The difficulty with this site is that it offers a binder several kinds of chemistry at once. The target is the UPF0260 protein EBT20_06900 from Alphaproteobacteria. Its strand around R33, L34 and E35 has backbone groups free to pair with a loop. Around that strand lie acidic residues (E35, D36, D38, E129, E135, E138), one basic residue (R50), and nonpolar or aromatic patches (L34, P70, V134, Y137). A binder has to satisfy the charges without giving up its grip on the patches.

Target: MPDAFWENSDLNQLTDAEWESLCDNCGRCCLIRLEDADDGEIYTTNIVCREYDQKNGRCGCYETREEKVPGCIKLTPQNILEETWIPITCAYRRLAEGRGLAFWHPLVGGEEQKIAQEDMSIIGKVVSERDVKVEDYEDHVIYWADMEPA

The starting binder is a nanobody, numbered sequentially along the chain shown rather than by an antibody scheme.

Starting binder: DVQLVESGGGLVQPGGSLRLSCAASGRSSSSAFHGWFRQAPGKEREFVVAIYTDGTTYDAVSLEGRFTISRDNAKNTVYLQINSLRPEDTAVYYCASSHFTVVGNFYRAENWAYWGQGTLVTVSS

Computed backbone of the complex, before any changes:
Amino acid sequence: MPDAFWENSDLNQLTDAEWESLCDNCGRCCLIRLEDADDGEIYTTNIVCREYDQKNGRCGCYETREEKVPGCIKLTPQNILEETWIPITCAYRRLAEGRGLAFWHPLVGGEEQKIAQEDMSIIGKVVSERDVKVEDYEDHVIYWADMEPA
Amino acid sequence: DVQLVESGGGLVQPGGSLRLSCAASGRSSSSAFHGWFRQAPGKEREFVVAIYTDGTTYDAVSLEGRFTISRDNAKNTVYLQINSLRPEDTAVYYCASSHFTVVGNFYRAENWAYWGQGTLVTVSS
């Protein structure tokens, strides 16, 4: 069988199209994270970026995300391991760490992978930044976004 | 519940310096993130500087390092030192604070929970 382009490849050698195709659109990197002033710990919330398109399950401004959302970072092969906030389930992080694409990833599976992918998606589990006051953000801290399926 | 009161604004000459103070009350001493924003007439409120609990500071690159934030935890006060003042620095300056900061996006005013009433700085020709 021919090797998939993400297997045994230097990530720096991927085309832009290949690199972009690795995102499974789970949405977890679009969750608002808080740094607690008391202990410096990072907490993930169920609040999703105001530009996230919950109806379609993807970023609503993907091509212009860095311009439209201050603090949104385009992930590259060069910066992926330096961004400590990236969810452990992210396809880019998994590949950079040598863990391969997960079984729920669209490029790996058939229809059964779609079911697993929906369980990994933030759809139905979040509220928009547009609907939450900043003083209430700490009430939205969650722990499920950093977990992999058993 | 944090209350913030700015002071130290006024009329200054171009090239001068000014130090603004922000007195915090409530439980907002060393355990809070602090920042300064400003709003010129007819403009949106814009980020100036921030200071984290560990003392790390961030400033708007466009301000060319002329703005320095510091804090005195014993006095529960945050300062903004403004040097080499220019007419375009004329604005209302606001102190802001939060017990959490939004990671990667503290530049947006809507991500800060507590605000002072503002102090006017006017730089005349």

All structures here are modelled, and every change in binding is a computed prediction, not an observation. In the starting model, CDR3 pairs with the target strand through the backbones of H99, T101 and V103, while R108 forms a salt bridge with the target's E129. Each mutant below is compared with the reference, the best design so far.

## Mutant 1: F33H + H99L + V103Q + N105M

In the reference, F33 in CDR1 packs against the target's E35, D36 and A37. The other three sit in CDR3: H99 pairs by backbone with A37, V103 pairs by backbone with R33 and packs over R33, L34, E35 and I42, and the N105 side chain hydrogen-bonds to the backbone of P70.

Predicted binding of the target by this binder after F33H + H99L + V103Q + N105M deteriorates sharply, and the reference stands. The model finds no reliable placement, so there are no new contacts to read. Putting polar glutamine where valine packs may contribute, but the four effects cannot be separated.

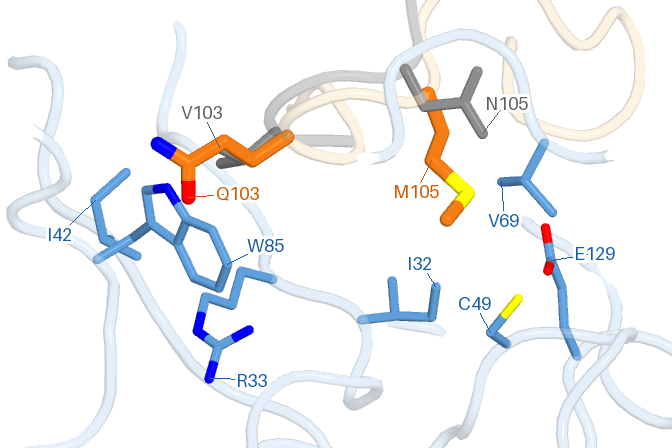
Close-up of V103Q and N105M, with old side chains gray, new ones orange, and the target's I32, R33, I42, C49, V69, W85 and E129 in blue. Each close-up shows one of several predicted models, with close polar atoms joined by dashes; the text counts only contacts that most of the models share.

## Mutant 2: F33L + G104A

F33 again starts out packed on the target's E35, D36 and A37. G104, in CDR3, only grazes P70 and G71.

Where F33L + G104A is made, this binder's predicted affinity slips a long way, and the reference is unchanged. Once more the model gives no dependable pose. Leucine is nonpolar but lacks phenylalanine's flat ring, which may matter here; the added methyl at 104 could equally be involved.

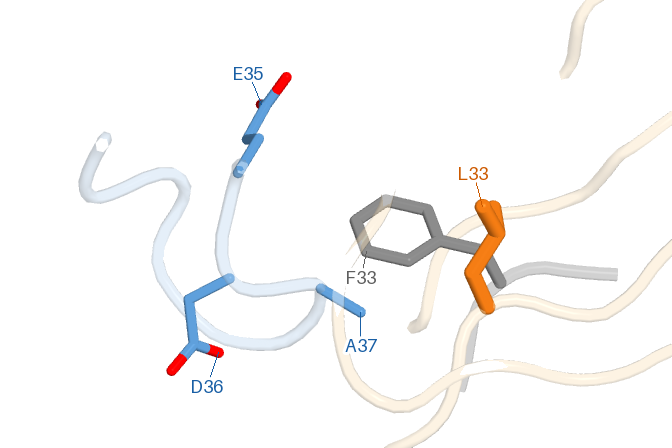
Close-up of F33L beside the target's E35, D36 and A37.

## Mutant 3: F33H + T101L

F33 has the contacts described above. T101, in CDR3, pairs by backbone with the target's E35 and also packs on it.

The F33H + T101L change is predicted to hurt binding, and the reference stays. H33 hydrogen-bonds through its side chain to the backbone of E35 but packs only on A37. L101 keeps the backbone pairing and loses the packing, while H99 gains a hydrogen bond to D38. The new polar contacts probably do not make up for the lost packing.

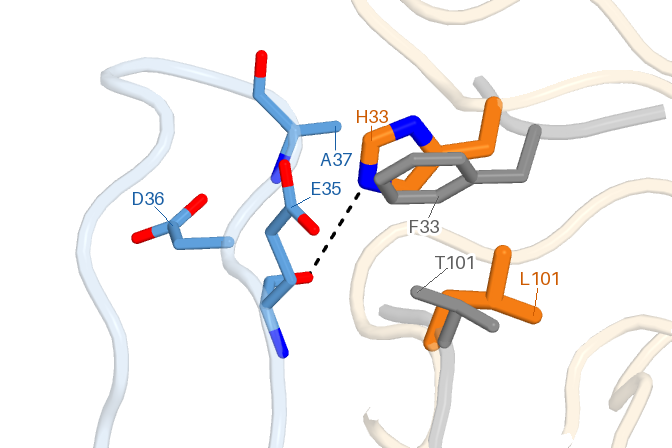
Close-up of F33H and T101L beside the target's E35, D36 and A37.

## Mutant 4: Y52K

Y52, in CDR2, packs on the target's E35.

In the model, the Y52K variant associates with the target more readily than the reference, and it becomes the new reference. K52 forms a salt bridge with E35. As this is a lone substitution, the gain belongs to it, and the likely reason is a positive charge meeting a negative one.

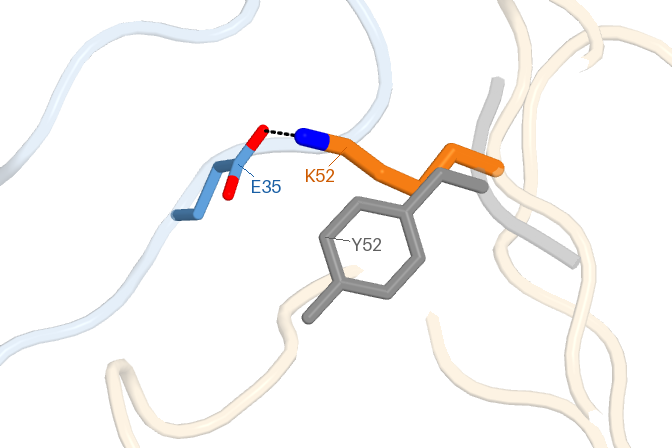
Close-up of Y52K beside the target's E35.

## Mutant 5: Y107F

Y107, in CDR3, packs on the target's P70.

Mutant: Y107F; predicted classification: affinity-neutral. The reference stays. F107 has no steady contact with the target, which suggests that the tyrosine's packing on P70 contributes little in this design.

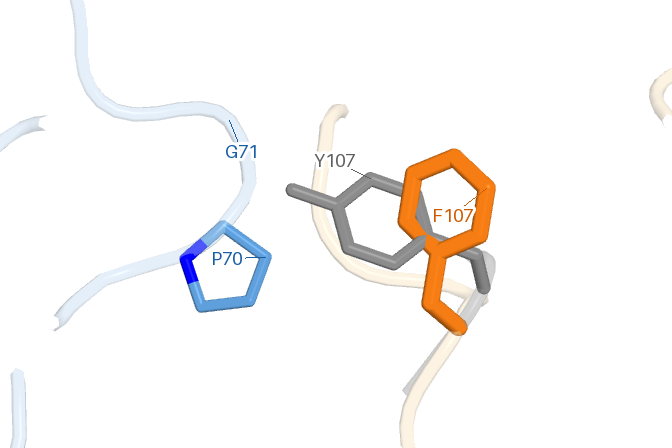
Close-up of Y107F beside the target's P70 and G71.

## Mutant 6: H99I

H99 pairs by backbone with the target's A37, close to several acidic residues.

Predicted binding of the target by this binder after H99I deteriorates, and the reference stays. I99 keeps the same backbone pairing, so the modelled contacts do not explain the loss. It does show that the side chain at 99 matters, and not only the backbone.

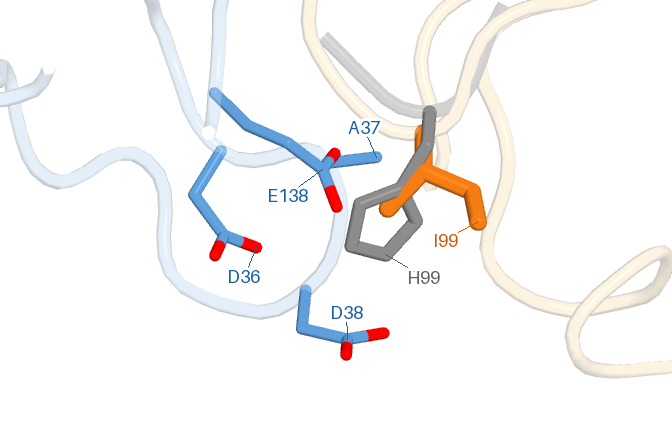
Close-up of H99I beside the target's D36, A37, D38 and E138.

## Mutant 7: T53I + F100S + G104Y + E110L

T53, in CDR2, packs on the target's A37 and hydrogen-bonds through its side chain to that residue's backbone. In CDR3, F100 packs over L34, E35, D36 and E138, G104 lightly touches P70 and G71, and E110 lightly touches V134.

Where T53I + F100S + G104Y + E110L is made, this binder's predicted affinity slips severely, and the reference is kept. No trustworthy pose emerges. Serine is too small and polar to replace phenylalanine's packing, a plausible part of the failure, though any of the four could share in it.

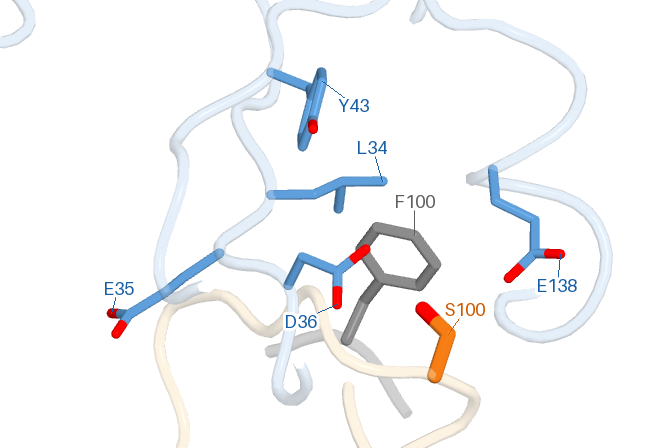
Close-up of F100S, with the variant laid onto the earlier design's pose, beside the target's L34, E35, D36, Y43 and E138.

## Mutant 8: N111T

N111, late in CDR3, makes only slight contact with the target's E129, V134 and Y137.

The N111T change is predicted to be neutral for binding, and the reference stays. T111 grazes V134 alone. One small polar residue replaces another, and neither appears to engage the target much.

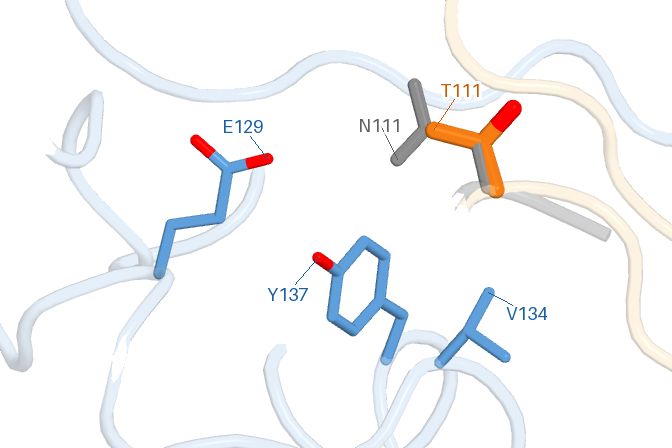
Close-up of N111T beside the target's E129, V134 and Y137.

## Mutant 9: F106R + N111Y

F106, in CDR3, has no steady contact with the target, and N111 has only the slight ones just described.

In the model, the F106R + N111Y variant associates more readily than the reference and replaces it. R106 forms a salt bridge with the target's E35. Y111 hydrogen-bonds to R50 and E129 and packs on E129 and Y137. F100 gives up D36 and now packs on V134 and Y137, while V103 loses its packing on L34 and E35. Both substitutions turn idle positions into contacts, which probably underlies the gain, but their shares are unknown.

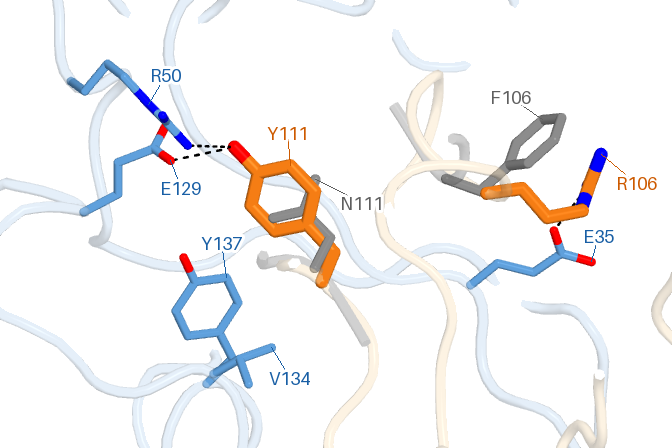
Close-up of N111Y and F106R beside the target's E35, R50, E129, V134 and Y137.

## Mutant 10: K52R + G104N + N105R + A113L

K52 holds its salt bridge with the target's E35. In CDR3, G104 brushes G71, the N105 side chain hydrogen-bonds to the backbone of P70, and A113 packs on E135.

Mutant: K52R + G104N + N105R + A113L; predicted classification: affinity-enhancing. It becomes the reference. R52 keeps the salt bridge and packs on A37 and G40, and N104 packs on G71. R105 keeps the P70 hydrogen bond, packs there, and adds a salt bridge with E129, despite sitting near the like-charged R50. L113 packs on V134 and E135. Elsewhere, T53 gains backbone pairing with A37, Y58 a hydrogen bond to E35, and H99 one to E138. Added charge pairing and packing may both help; neither is isolated.

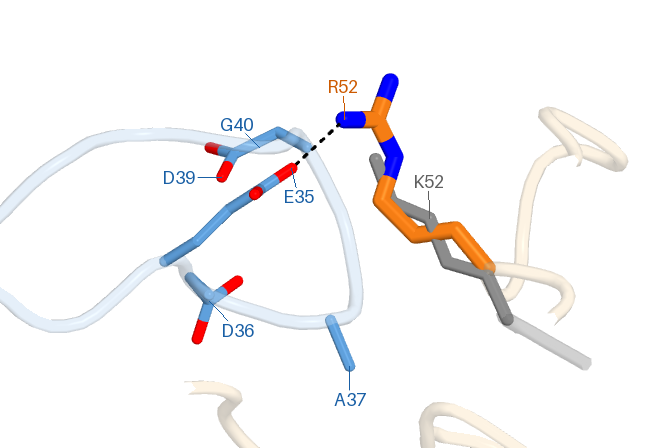
Close-up of K52R beside the target's E35, D36, A37, D39 and G40.

## Mutant 11: T53G + F100G + R105G + Y107N

T53 contacts the target's A37 through both backbone and side chain. F100 packs on L34, V134, Y137 and E138, and R105 has the P70 and E129 contacts just described. The Y107 side chain hydrogen-bonds to the backbone of G71.

Predicted binding of the target by this binder after T53G + F100G + R105G + Y107N deteriorates, and the reference stays. G53 keeps its backbone pairing, G100 only skims E35 and A37, and positions 105 and 107 lose steady contact. H99 also loses its bonds to A37 and E138. Stripping away the side chains at 100 and 105 likely costs packing and charge pairing, though the blame cannot be divided.

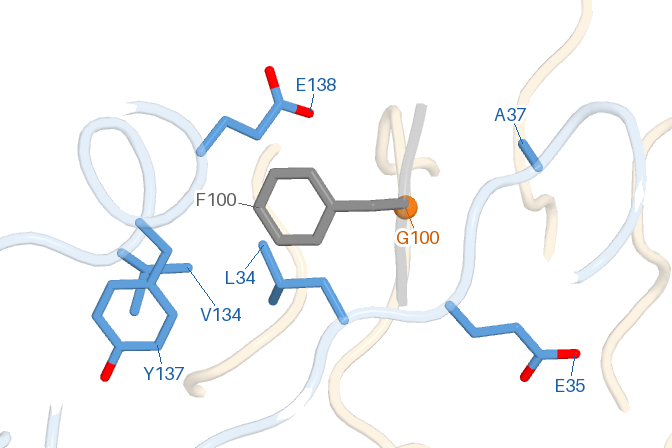
Close-up of F100G beside the target's L34, E35, A37, V134, Y137 and E138.

## Mutant 12: H99Y + Y111E

H99 pairs by backbone with the target's A37, and hydrogen-bonds to and packs on E138. Y111 hydrogen-bonds to R50 and E129 and packs on Y137.

Where H99Y + Y111E is made, this binder's predicted affinity slips badly, and the reference holds. The whole pose shifts. Y99 packs on L34, V134, Y137 and E138 but loses the A37 pairing. E111 forms a salt bridge with R50 yet sits near E129, and that like charge may offset the benefit. S31 also loses its hydrogen bond to D38, and F33 its packing on E35 and D36.

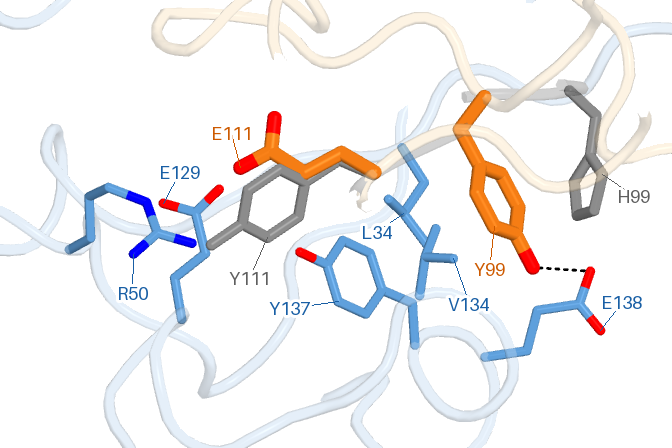
Close-up of H99Y and Y111E, with the old binder laid onto the new pose, beside the target's L34, R50, E129, V134, Y137 and E138.

## Mutant 13: R105H + E110Y

R105 bridges to the target's E129 and contacts P70, while E110 barely reaches V134.

The R105H + E110Y change is predicted to hurt binding heavily, and the reference stays. H105 packs on C72 and W85 instead, and Y110 finds no steady contact. F33, R52 and T53 each lose a contact as well. Losing arginine's dependable positive charge opposite E129 is a likely factor, with E110Y a possible second one.

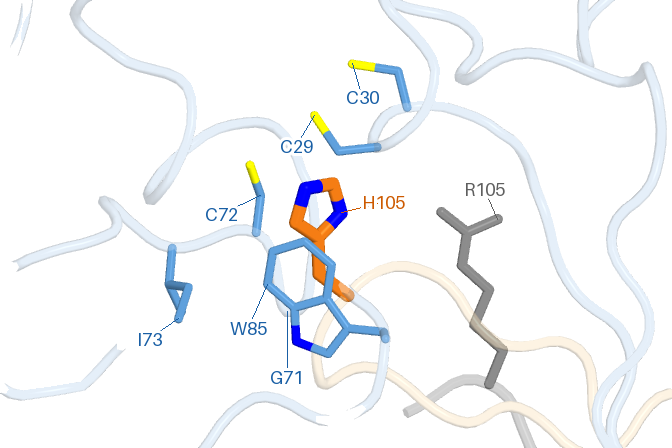
Close-up of R105H, with the old binder laid onto the new pose, beside the target's C29, C30, G71, C72, I73 and W85.

## Mutant 14: F100L + R105S + R108T + E110D

F100 and R105 have the contacts given for mutant 11. R108 now packs on the target's P70, and E110 grazes V134.

In the model, the F100L + R105S + R108T + E110D variant associates less readily than the reference, which stays. L100 packs on L34, D36 and E138 but no longer on V134 or Y137. S105 barely touches P70 and G71, while positions 108 and 110 keep their contacts. The missing E129 salt bridge and the smaller side chain at 100 are both plausible causes.

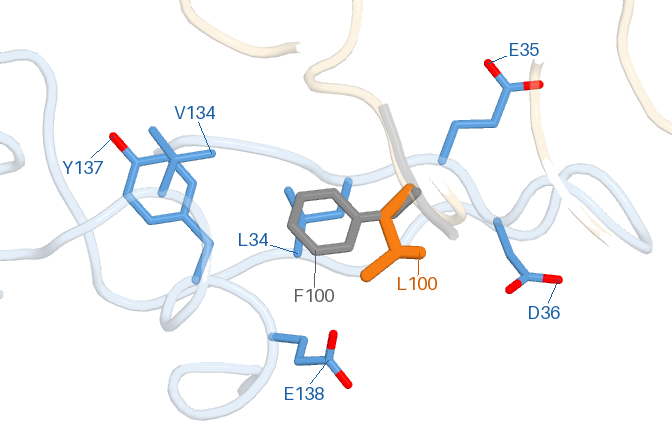
Close-up of F100L beside the target's L34, E35, D36, V134, Y137 and E138.

## Mutant 15: N104T + R105H

N104 packs on the target's G71, next to R105 with its E129 salt bridge and P70 contacts.

Mutant: N104T + R105H; predicted classification: affinity-reducing. The reference stays. T104 packs on W85. H105 keeps the hydrogen bond to the P70 backbone and packs on G71, and R108 gains a bond to that same backbone. The E129 salt bridge is gone, which may outweigh these contacts.

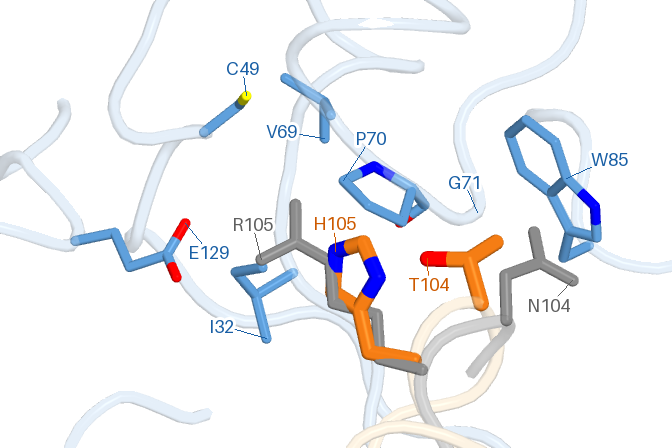
Close-up of R105H and N104T beside the target's I32, C49, V69, P70, G71, W85 and E129.

## Mutant 16: H99R + F100L + T101N + Y111D

H99, F100 and Y111 have the contacts already described, and T101 pairs by backbone with the target's E35.

Predicted binding of the target by this binder after H99R + F100L + T101N + Y111D deteriorates, and the reference stays. R99 gains salt bridges with D36 and E138, and N101 adds a side-chain hydrogen bond to E35. Against that, L100 loses V134 and Y137, and D111 sits near like-charged E129. S31 and T53 also lose bonds. New charge pairs apparently do not compensate for the combined losses.

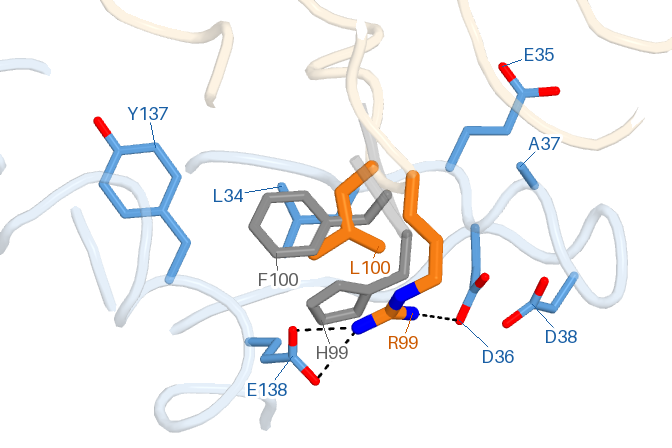
Close-up of F100L and H99R beside the target's L34, E35, D36, A37, D38, Y137 and E138.

## Mutant 17: F100W + V102T

F100 packs on the target's L34, V134, Y137 and E138; V102 packs on I32 and Y137.

Where F100W + V102T is made, this binder's predicted affinity slips, and the reference stays. W100 keeps every contact and adds a hydrogen bond to E138, and T102 keeps both of its own. Y107 loses its bond to G71, but the contacts offer no clear explanation for the drop.

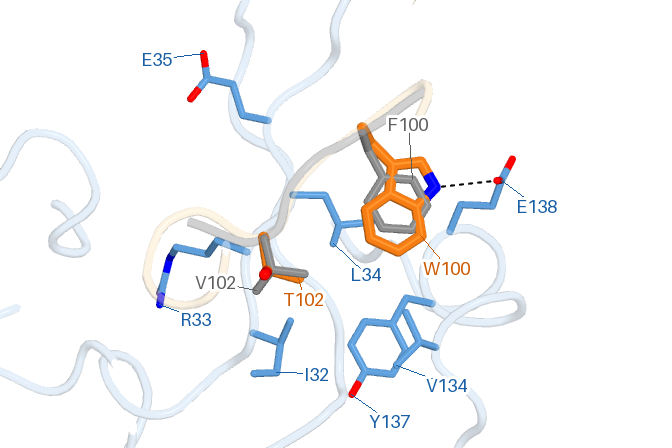
Close-up of F100W and V102T beside the target's I32, R33, L34, E35, V134, Y137 and E138.

## Mutant 18: Y107H

The Y107 side chain hydrogen-bonds to the backbone of the target's G71.

The Y107H change is predicted to be neutral for binding, and the reference stays. H107 only skims P70 and G71, while N104 picks up packing on W85. The G71 hydrogen bond seems to carry little weight.

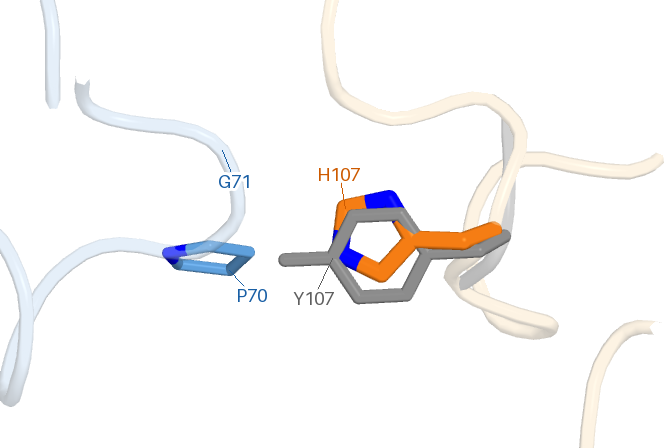
Close-up of Y107H beside the target's P70 and G71.

## The best design

The best design is mutant 10, predicted to bind far better than the starting binder. Relative to that start it carries Y52R, G104N, N105R, F106R, N111Y and A113L.

Best binder: DVQLVESGGGLVQPGGSLRLSCAASGRSSSSAFHGWFRQAPGKEREFVVAIRTDGTTYDAVSLEGRFTISRDNAKNTVYLQINSLRPEDTAVYYCASSHFTVVNRRYRAEYWLYWGQGTLVTVSS

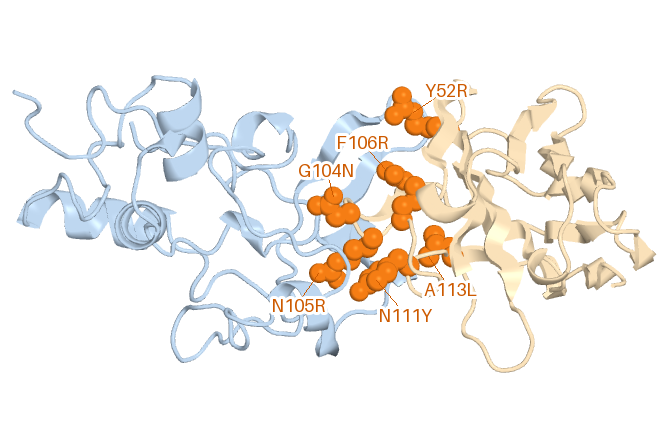
The whole final complex, with the target pale blue, the binder pale orange, and the side chains that differ from the start shown as orange spheres.

## What this target wants from a binder

The predictions favor positive charge opposite the target's acidic residues. The clearest case is position 52, where lysine alone improves on tyrosine by reaching E35; arginine also serves there, though it arrives with other changes. Arginine at 105, facing E129, looks valuable: glycine, serine and histidine all accompany losses, but never alone. Arginine at 106 arrives together with Y111, so its own worth is unproven.

Charge does not replace shape. Phenylalanine is the favored choice at 33 and 100, where every tested replacement coincides with weaker predicted binding, always in company. Even tryptophan at 100 fares worse, alongside V102T, so bulk alone may not be enough. Histidine suits position 99: isoleucine alone is worse there, even with its backbone pairing intact.

The backbone pairing of 99, 101 and 103 with the target strand runs through the best design and is worth preserving. At 111, tyrosine looks useful, while acids next to E129 are best avoided, as both appear only in weakened mutants. Position 107 is more forgiving, since phenylalanine and histidine each leave the prediction about level. N104 and L113 belong to the best design, but their separate contributions remain untested.